# Substitutions in a nanobody against a DUF4314 domain-containing protein

The target was a DUF4314 domain-containing protein from Schlesneria: MARKKASGGLEGKRIRVRDGVTSPEFADVSFGGWTGVVTEVTGKPPSLKLVIEWDGETLGKMPRDYVTRCESQQLFYQMACLNEADVELLG

The starting binder was this nanobody, numbered sequentially along its chain: EVQLVESGGGLVQPGGSLRLSCAASGVTFSRNYMGWFRQAPGKGREFVATHAIISSGGRTNYADSVKGRFTISRDNAGNSVYLQMNSLRAEDTAVYYCLFAPIVDGDGVVPRAYWGQGTQVTVSS

The predicted pose of the binder on its target:
Amino acid sequence: MARKKASGGLEGKRIRVRDGVTSPEFADVSFGGWTGVVTEVTGKPPSLKLVIEWDGETLGKMPRDYVTRCESQQLFYQMACLNEADVELLG
Amino acid sequence: EVQLVESGGGLVQPGGSLRLSCAASGVTFSRNYMGWFRQAPGKGREFVATHAIISSGGRTNYADSVKGRFTISRDNAGNSVYLQMNSLRAEDTAVYYCLFAPIVDGDGVVPRAYWGQGTQVTVSS
Repeated sequence: MARKKASGGLEGKRIRVRDGVTSPEFADVSFGGWTGVVTEVTGKPPSLKLVIEWDGETLGKMPRDYVTRCESQQLFYQMACLNEADVELLG
Repeated sequence: EVQLVESGGGLVQPGGSLRLSCAASGVTFSRNYMGWFRQAPGKGREFVATHAIISSGGRTNYADSVKGRFTISRDNAGNSVYLQMNSLRAEDTAVYYCLFAPIVDGDGVVPRAYWGQGTQVTVSS
């Protein structure tokens, strides 16, 4: 079984969200600079979508207002699904 | 609709063990997170552990305070999650809440979280 470097090679990789990306649920909340791990990849190139679990650094700096709004709408804010174009790989 | 039923809480001495169970019904999402958060008196709700069913299998995550002592697992059908709690300490005393969150792919979607009503764990001599 060969390595799955295209879409499957992104799983487990750490990412940072590019500047200018906002929460689709709350357009006033910026995800720019948030970091996390890709847990799943779906879609097809060049439109891959990444399921991202935020890391402890991001959860610690996450705006309290975003967390409260997610909780009030029963949203699981520890993760998000983003387009591949919205993130950059970290080392 | 998703419903979560927790069980297994109780009173136990320090150093003891408990096993929590949570059964989900109404689940239609094959990929999802299930897990446990806890809330001690006078504190906010705190992450304990999660188990995710993803395309590549399963993924677990633990709060640092419970690593090595707690083990999360899932039944083969994926509708129940368990938390084996060993080497319990007084600071583990809390109401433990089961979490379910479907994994949905889409346009930046953050999944909905479903919560159980909680089960009390008390660690006391």

All structures and outcomes described here were predicted by computation, and none was verified by measurement.

1. The first mutant had phenylalanine in place of Pro111, in the binder's CDR3 loop, and its predicted interaction with the target was essentially unaffected. Proline had packed against target Phe76 and Met79. Phenylalanine kept the backbone hydrogen bond to Phe76 and lay against target Val51, Met79, Ala80 and Cys81. However, the pose shifted and binder Val109 and Val110 lost backbone hydrogen bonds, which may have offset the added packing. The starting sequence remained the working design.

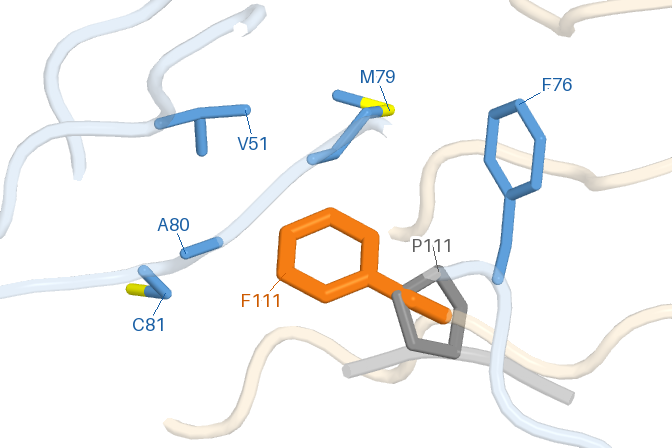
Phenylalanine (orange) in place of Pro111 (gray), with target Val51, Phe76, Met79, Ala80 and Cys81 in blue. The close-ups each come from a single predicted structure, whose polar contacts are dashed; the text goes by what most predictions agree on, which may be fewer bonds.

2. With tryptophan in place of Ala113, in CDR3, predicted binding was weaker than for the working design. Alanine had rested against target Phe76 while its backbone hydrogen-bonded to that of target Gln74. The mutant could not be placed reliably on the target, perhaps because so close an approach left no room for an indole ring.

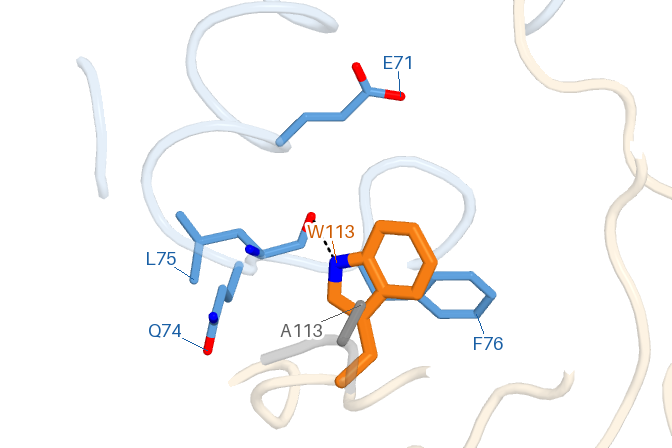
Tryptophan in place of Ala113, with target Glu71, Gln74, Leu75 and Phe76.

3. Phenylalanine in place of Asp107, in CDR3, was neutral for predicted binding. The aspartate's salt bridge to target Lys49 disappeared and the ring found no lasting partner, although binder Val109 gained contact with target Pro24. The salt bridge probably contributed little, as is common where water competes for charged groups.

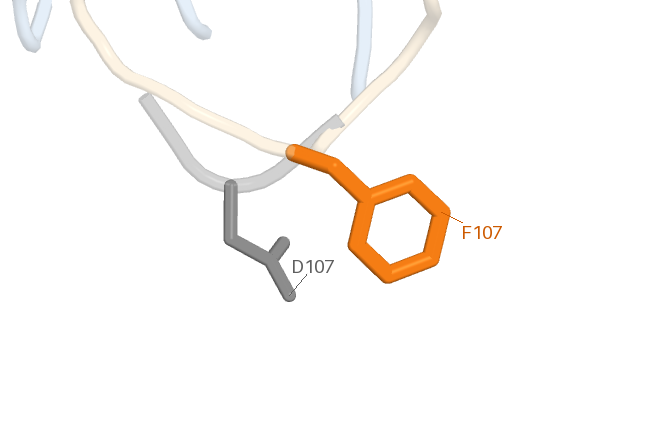
Phenylalanine in place of Asp107, with the earlier binder laid onto the new pose and no target residue near enough to draw.

4. In the model, proline in place of Ala113 appeared to leave the nanobody worse at binding the target. No dependable pose replaced the one in which alanine had met target Gln74 and Phe76. Proline restricts the backbone and lacks an amide hydrogen, so this result and the tryptophan one together suggested a need for a small residue with an ordinary backbone.

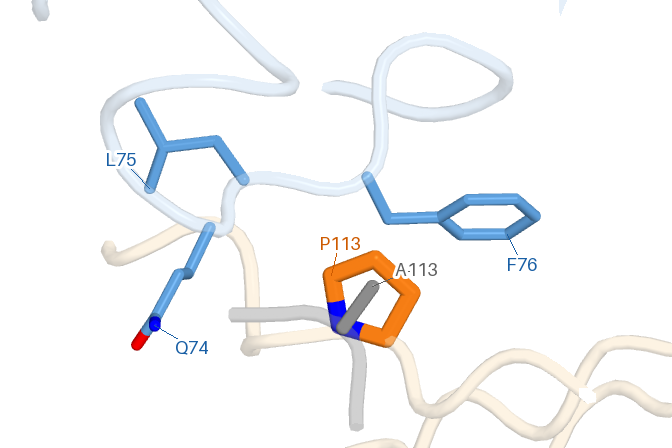
Proline in place of Ala113, with target Gln74, Leu75 and Phe76.

5. For serine in place of Arg112, in CDR3, the predicted outcome was no real change in affinity. Arginine had packed against target Gln74 and hydrogen-bonded to it, whereas serine only grazed target Gln74, Leu75 and Phe76. The arginine's contacts therefore seemed dispensable.

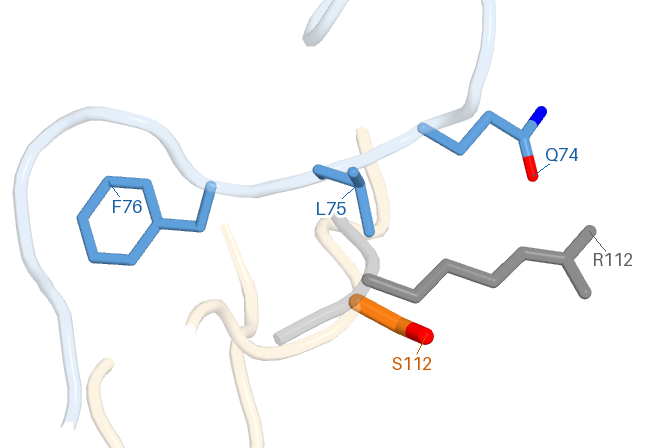
Serine in place of Arg112, with target Gln74, Leu75 and Phe76.

6. With aspartate in place of Tyr33, in CDR1, the modelled interaction suffered greatly. The tyrosine had lain against target Phe76 and Met79, and without it the binder had no convincing placement. Removing an aromatic ring and setting a negative charge beside two nonpolar side chains, with target Glu53 also nearby, probably accounted for the loss.

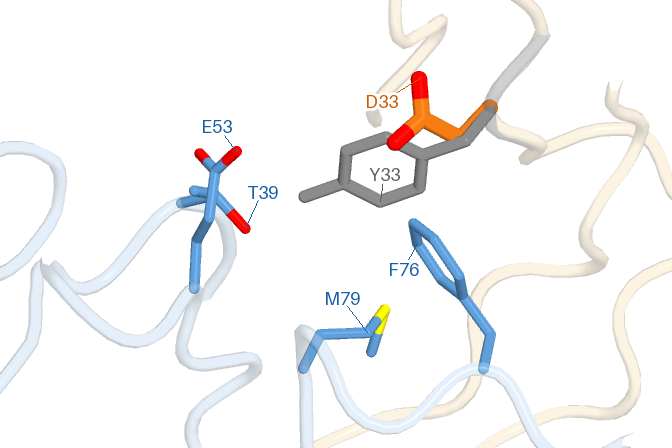
Aspartate in place of Tyr33, laid onto the earlier design's pose, with target Thr39, Glu53, Phe76 and Met79.

7. The mutant with phenylalanine in place of Leu99, in CDR3, was about equivalent to the working design in predicted binding. Both side chains packed against target Phe76, while elsewhere binder Asp105 lost contact with target Thr42. Either hydrophobic residue apparently served, and the ring offered no advantage.

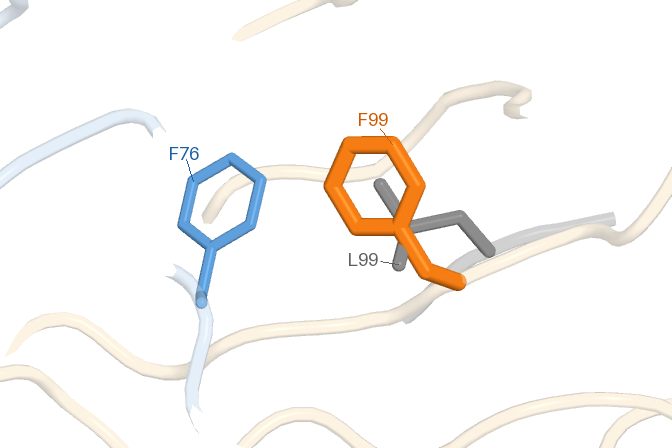
Phenylalanine in place of Leu99, with target Phe76.

8. Tyrosine in place of Arg112 was predicted to be neutral for binding. It reproduced both the hydrogen bond and the packing that arginine had made with target Gln74. Like serine, it suggested that a positive charge was unnecessary here. The working design was still the starting sequence.

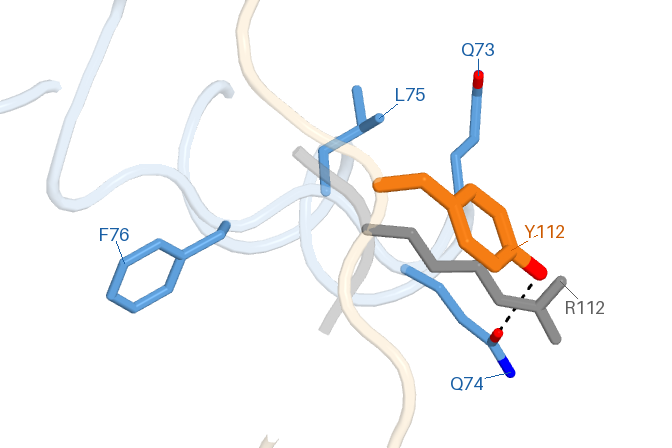
Tyrosine in place of Arg112, with target Gln73, Gln74, Leu75 and Phe76.

9. Phenylalanine in place of Val109, in CDR3, appeared in the model to make the nanobody better at binding. Valine had held target Cys81 through a hydrogen bond between backbones. Phenylalanine kept that bond and also packed against the cysteine, although binder Arg112 eased away from target Gln74. The larger side chain plausibly buried more nonpolar surface, and this mutant became the working design.

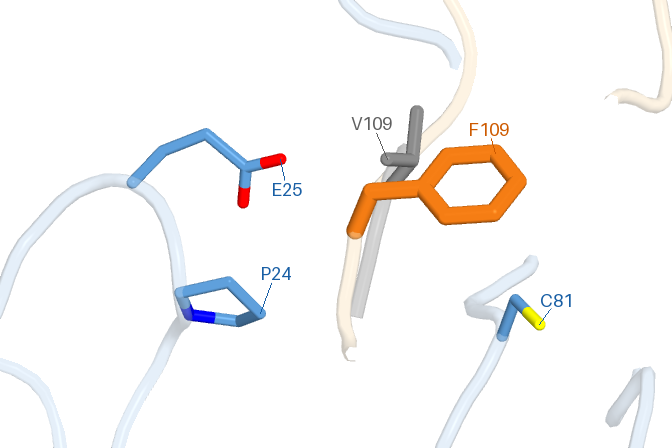
Phenylalanine in place of Val109, with target Pro24, Glu25 and Cys81.

10. For leucine in place of Arg112, the predicted outcome was a large gain of affinity. Arginine by now only brushed target Gln74 and Phe76, and leucine touched these and Leu75 just as lightly, so local contacts did not explain the gain. Elsewhere, binder Phe37 moved from target Gln78 to Tyr77, and binder Ile103 gained packing against target Glu40 and Met79. Binder Arg59 lost contact with target Thr39, and binder Asp107 lost its salt bridge to target Lys49. Leucine may have let the wider interface settle differently. It joined Phe109 in the working design.

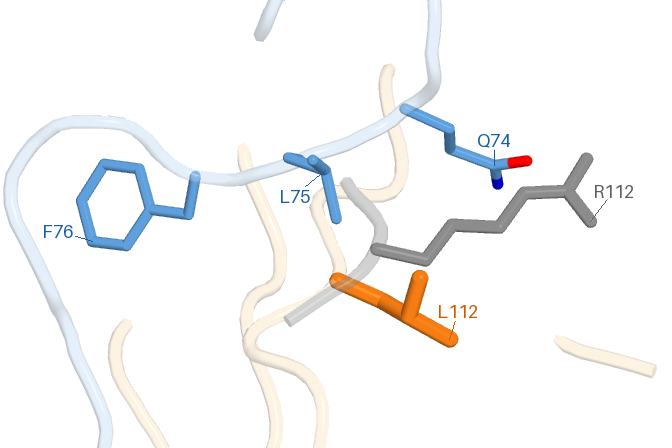
Leucine in place of Arg112, with target Gln74, Leu75 and Phe76.

11. The predicted interaction suffered badly with alanine in place of Tyr114, in CDR3. Tyrosine had only skimmed target Gln74 and alanine made no stable contact, a difference too small to explain the result. Binder Ile103 lost its packing against target Met79, while binder Tyr33 and Arg59 gained contacts with target Thr39, and binder Phe37 with target Gln78. The tyrosine may have supported the shape of the loop, and it was retained.

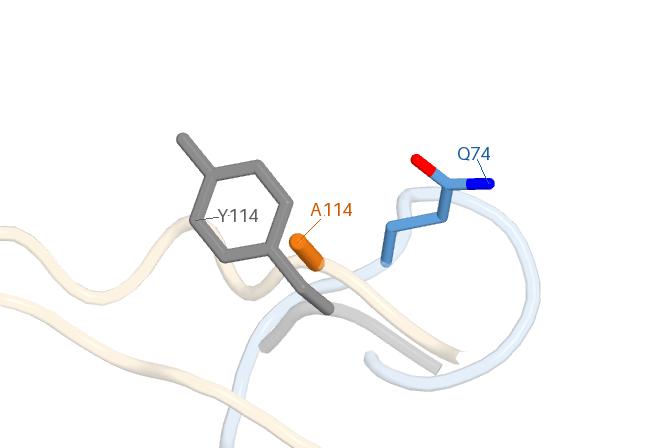
Alanine in place of Tyr114, with target Gln74.

12. Against the working design, glycine in place of Ile54, in CDR2, gave far weaker predicted binding. Isoleucine had packed against target Thr39, whereas glycine made only a glancing contact with target Glu40. Packing was also lost between binder Arg59 and target Glu53, and between binder Ile103 and target Met79. Removing the side chain probably left a gap and loosened the loop.

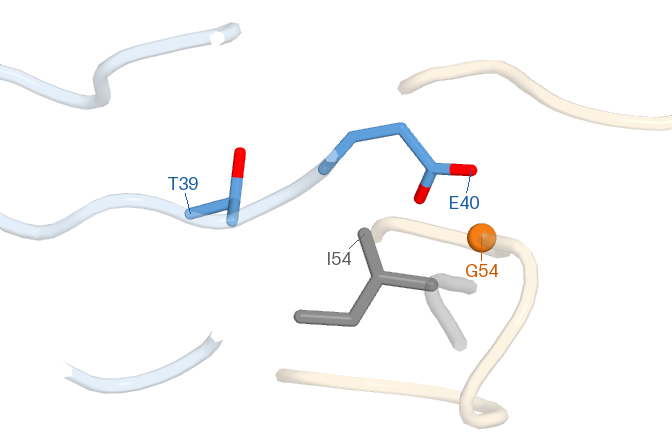
Glycine in place of Ile54, with target Thr39 and Glu40.

13. Histidine in place of Ile54 was unfavorable for predicted binding. It kept the packing against target Thr39 and extended it to Glu40, and binder Ser55 gained a hydrogen bond to target Glu11, but binder Ile103 again parted from target Met79. Added contacts thus did not guarantee improvement. A flat, polar ring may have fitted this spot less well than a branched hydrocarbon.

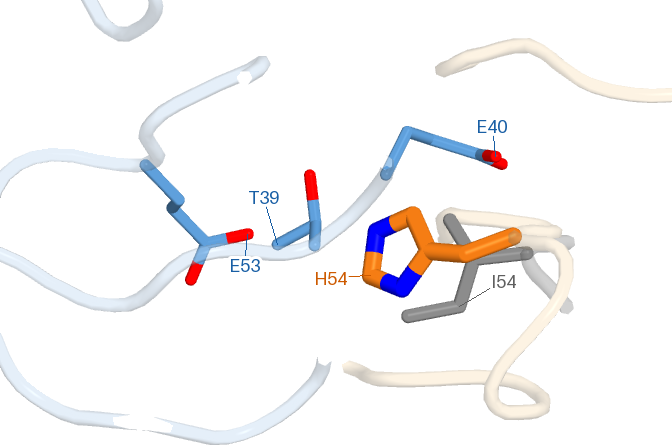
Histidine in place of Ile54, with target Thr39, Glu40 and Glu53.

14. In the model, leucine in place of Phe109 appeared to leave the nanobody much worse at binding. In the working design, the ring by now sat against target Val51, Met79 and Cys81. Leucine lay against target Glu25 instead, and binder Val110 picked up contacts with target Glu25 and Leu75. Binder Tyr33 and Arg59 lost packing against target Glu53, as did binder Phe37 against target Tyr77. Since valine had also done less well than phenylalanine, the patch seemed to need the reach or flat face of a ring.

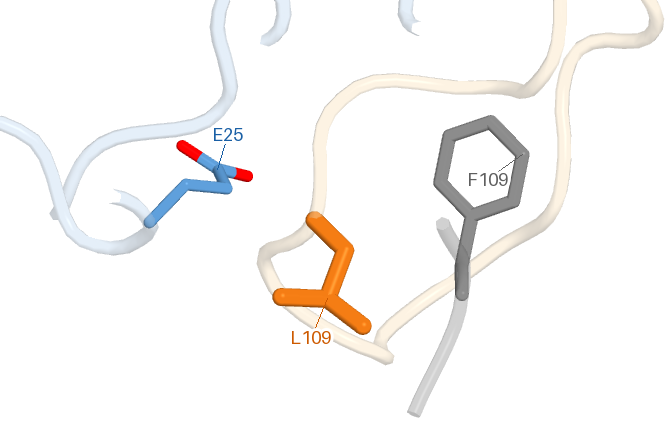
Leucine in place of Phe109, with the earlier binder laid onto the new pose and target Glu25 drawn.

15. For leucine in place of Ile54, the prediction was no appreciable change in affinity. Leucine packed against target Thr39 as isoleucine had. Set beside glycine and histidine, it suggested that aliphatic bulk mattered more than the exact branching. The working design kept isoleucine.

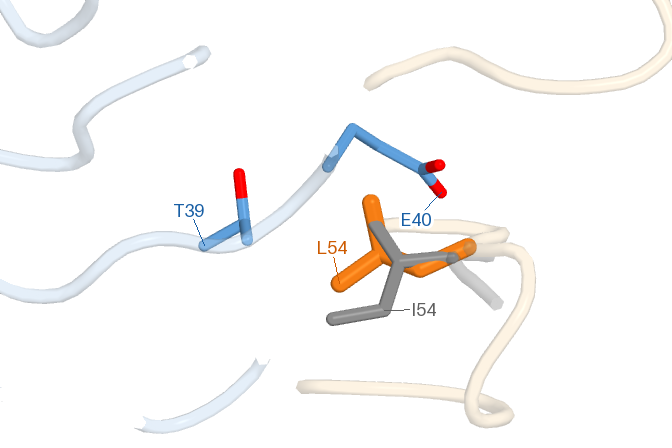
Leucine in place of Ile54, with target Thr39 and Glu40.

16. With asparagine in place of Arg31, in CDR1, the computed interaction was largely unaffected. The salt bridge to target Glu40 gave way to a hydrogen bond, and packing against that residue persisted. A neutral polar partner apparently satisfied the glutamate about as well, and arginine stayed.

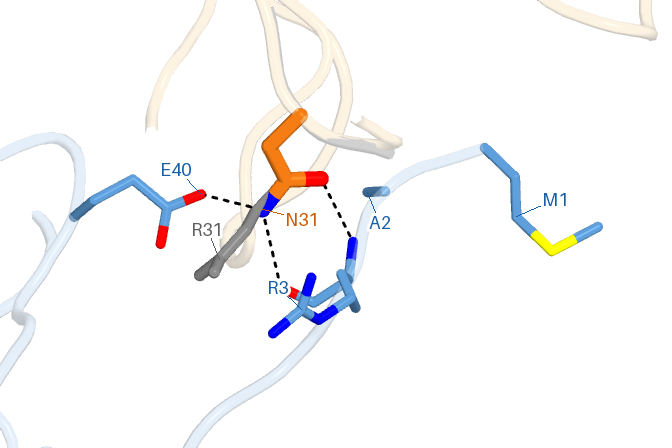
Asparagine in place of Arg31, with target Met1, Ala2, Arg3 and Glu40.

17. Valine in place of Ala101, in CDR3, was roughly equivalent to the working design in predicted binding. Both residues packed against target Phe76. Binder Tyr33 traded packing against target Glu53 and Phe76 for a hydrogen bond to Thr39, binder Ile103 left target Met79, and binder Val110 met target Glu25. The extra bulk seemed to be absorbed by rearrangement without net benefit, and it was not carried forward.

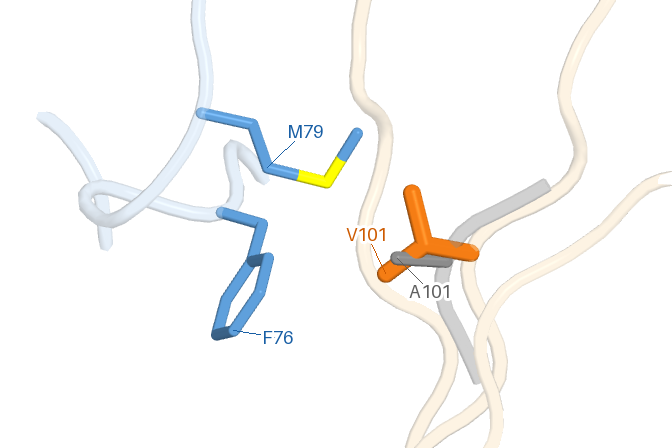
Valine in place of Ala101, with target Phe76 and Met79.

The best design overall was mutant 10, with phenylalanine in place of Val109 and leucine in place of Arg112. Its interface was modelled with confidence, and it was predicted to bind far better than the starting nanobody.

Its sequence was: EVQLVESGGGLVQPGGSLRLSCAASGVTFSRNYMGWFRQAPGKGREFVATHAIISSGGRTNYADSVKGRFTISRDNAGNSVYLQMNSLRAEDTAVYYCLFAPIVDGDGFVPLAYWGQGTQVTVSS

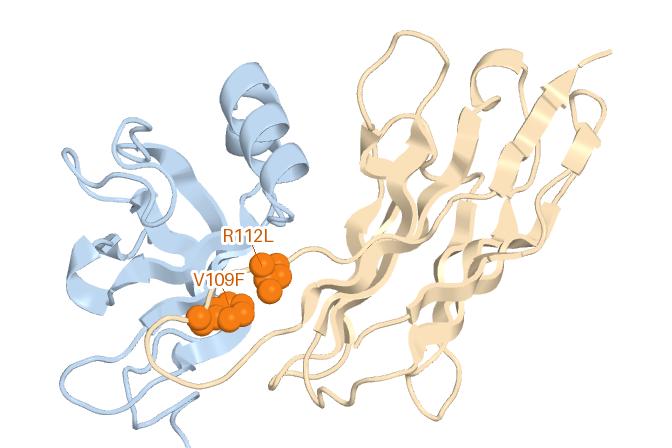
The whole final complex, with the target in pale blue, the binder in pale orange, and binder Phe109 and Leu112 as orange spheres.

The predictions favored a binder that covered the target's nonpolar surface around Phe76 and Met79. Binder Tyr33, Phe37, Leu99, Ala101 and Ala113 surrounded target Phe76, while binder Tyr33, Ile103, Phe109 and Pro111 met target Met79. Backbone hydrogen bonds tied binder Pro111 and Ala113 to target Phe76 and Gln74, respectively. Alongside this patch, the target's acidic residues had polar partners: binder Arg31 and Ser55 for Glu40, and binder Tyr33, Arg59 and Asn61 for Glu53.

Among the binder side chains tried, the predictions favored aromatic rings at 33, 109 and 114, isoleucine or leucine at 54, and alanine at 113. Leucine was favored at 112, though it was tested only alongside Phe109. Positions 31, 99, 101, 107 and 111 each tolerated an alternative without gain. The substitutions to avoid, by these predictions, were an acid at 33, a bulky residue or proline at 113, glycine or histidine at 54, a smaller aliphatic residue at 109, and trimming Tyr114 to alanine, even though that tyrosine hardly reached the target.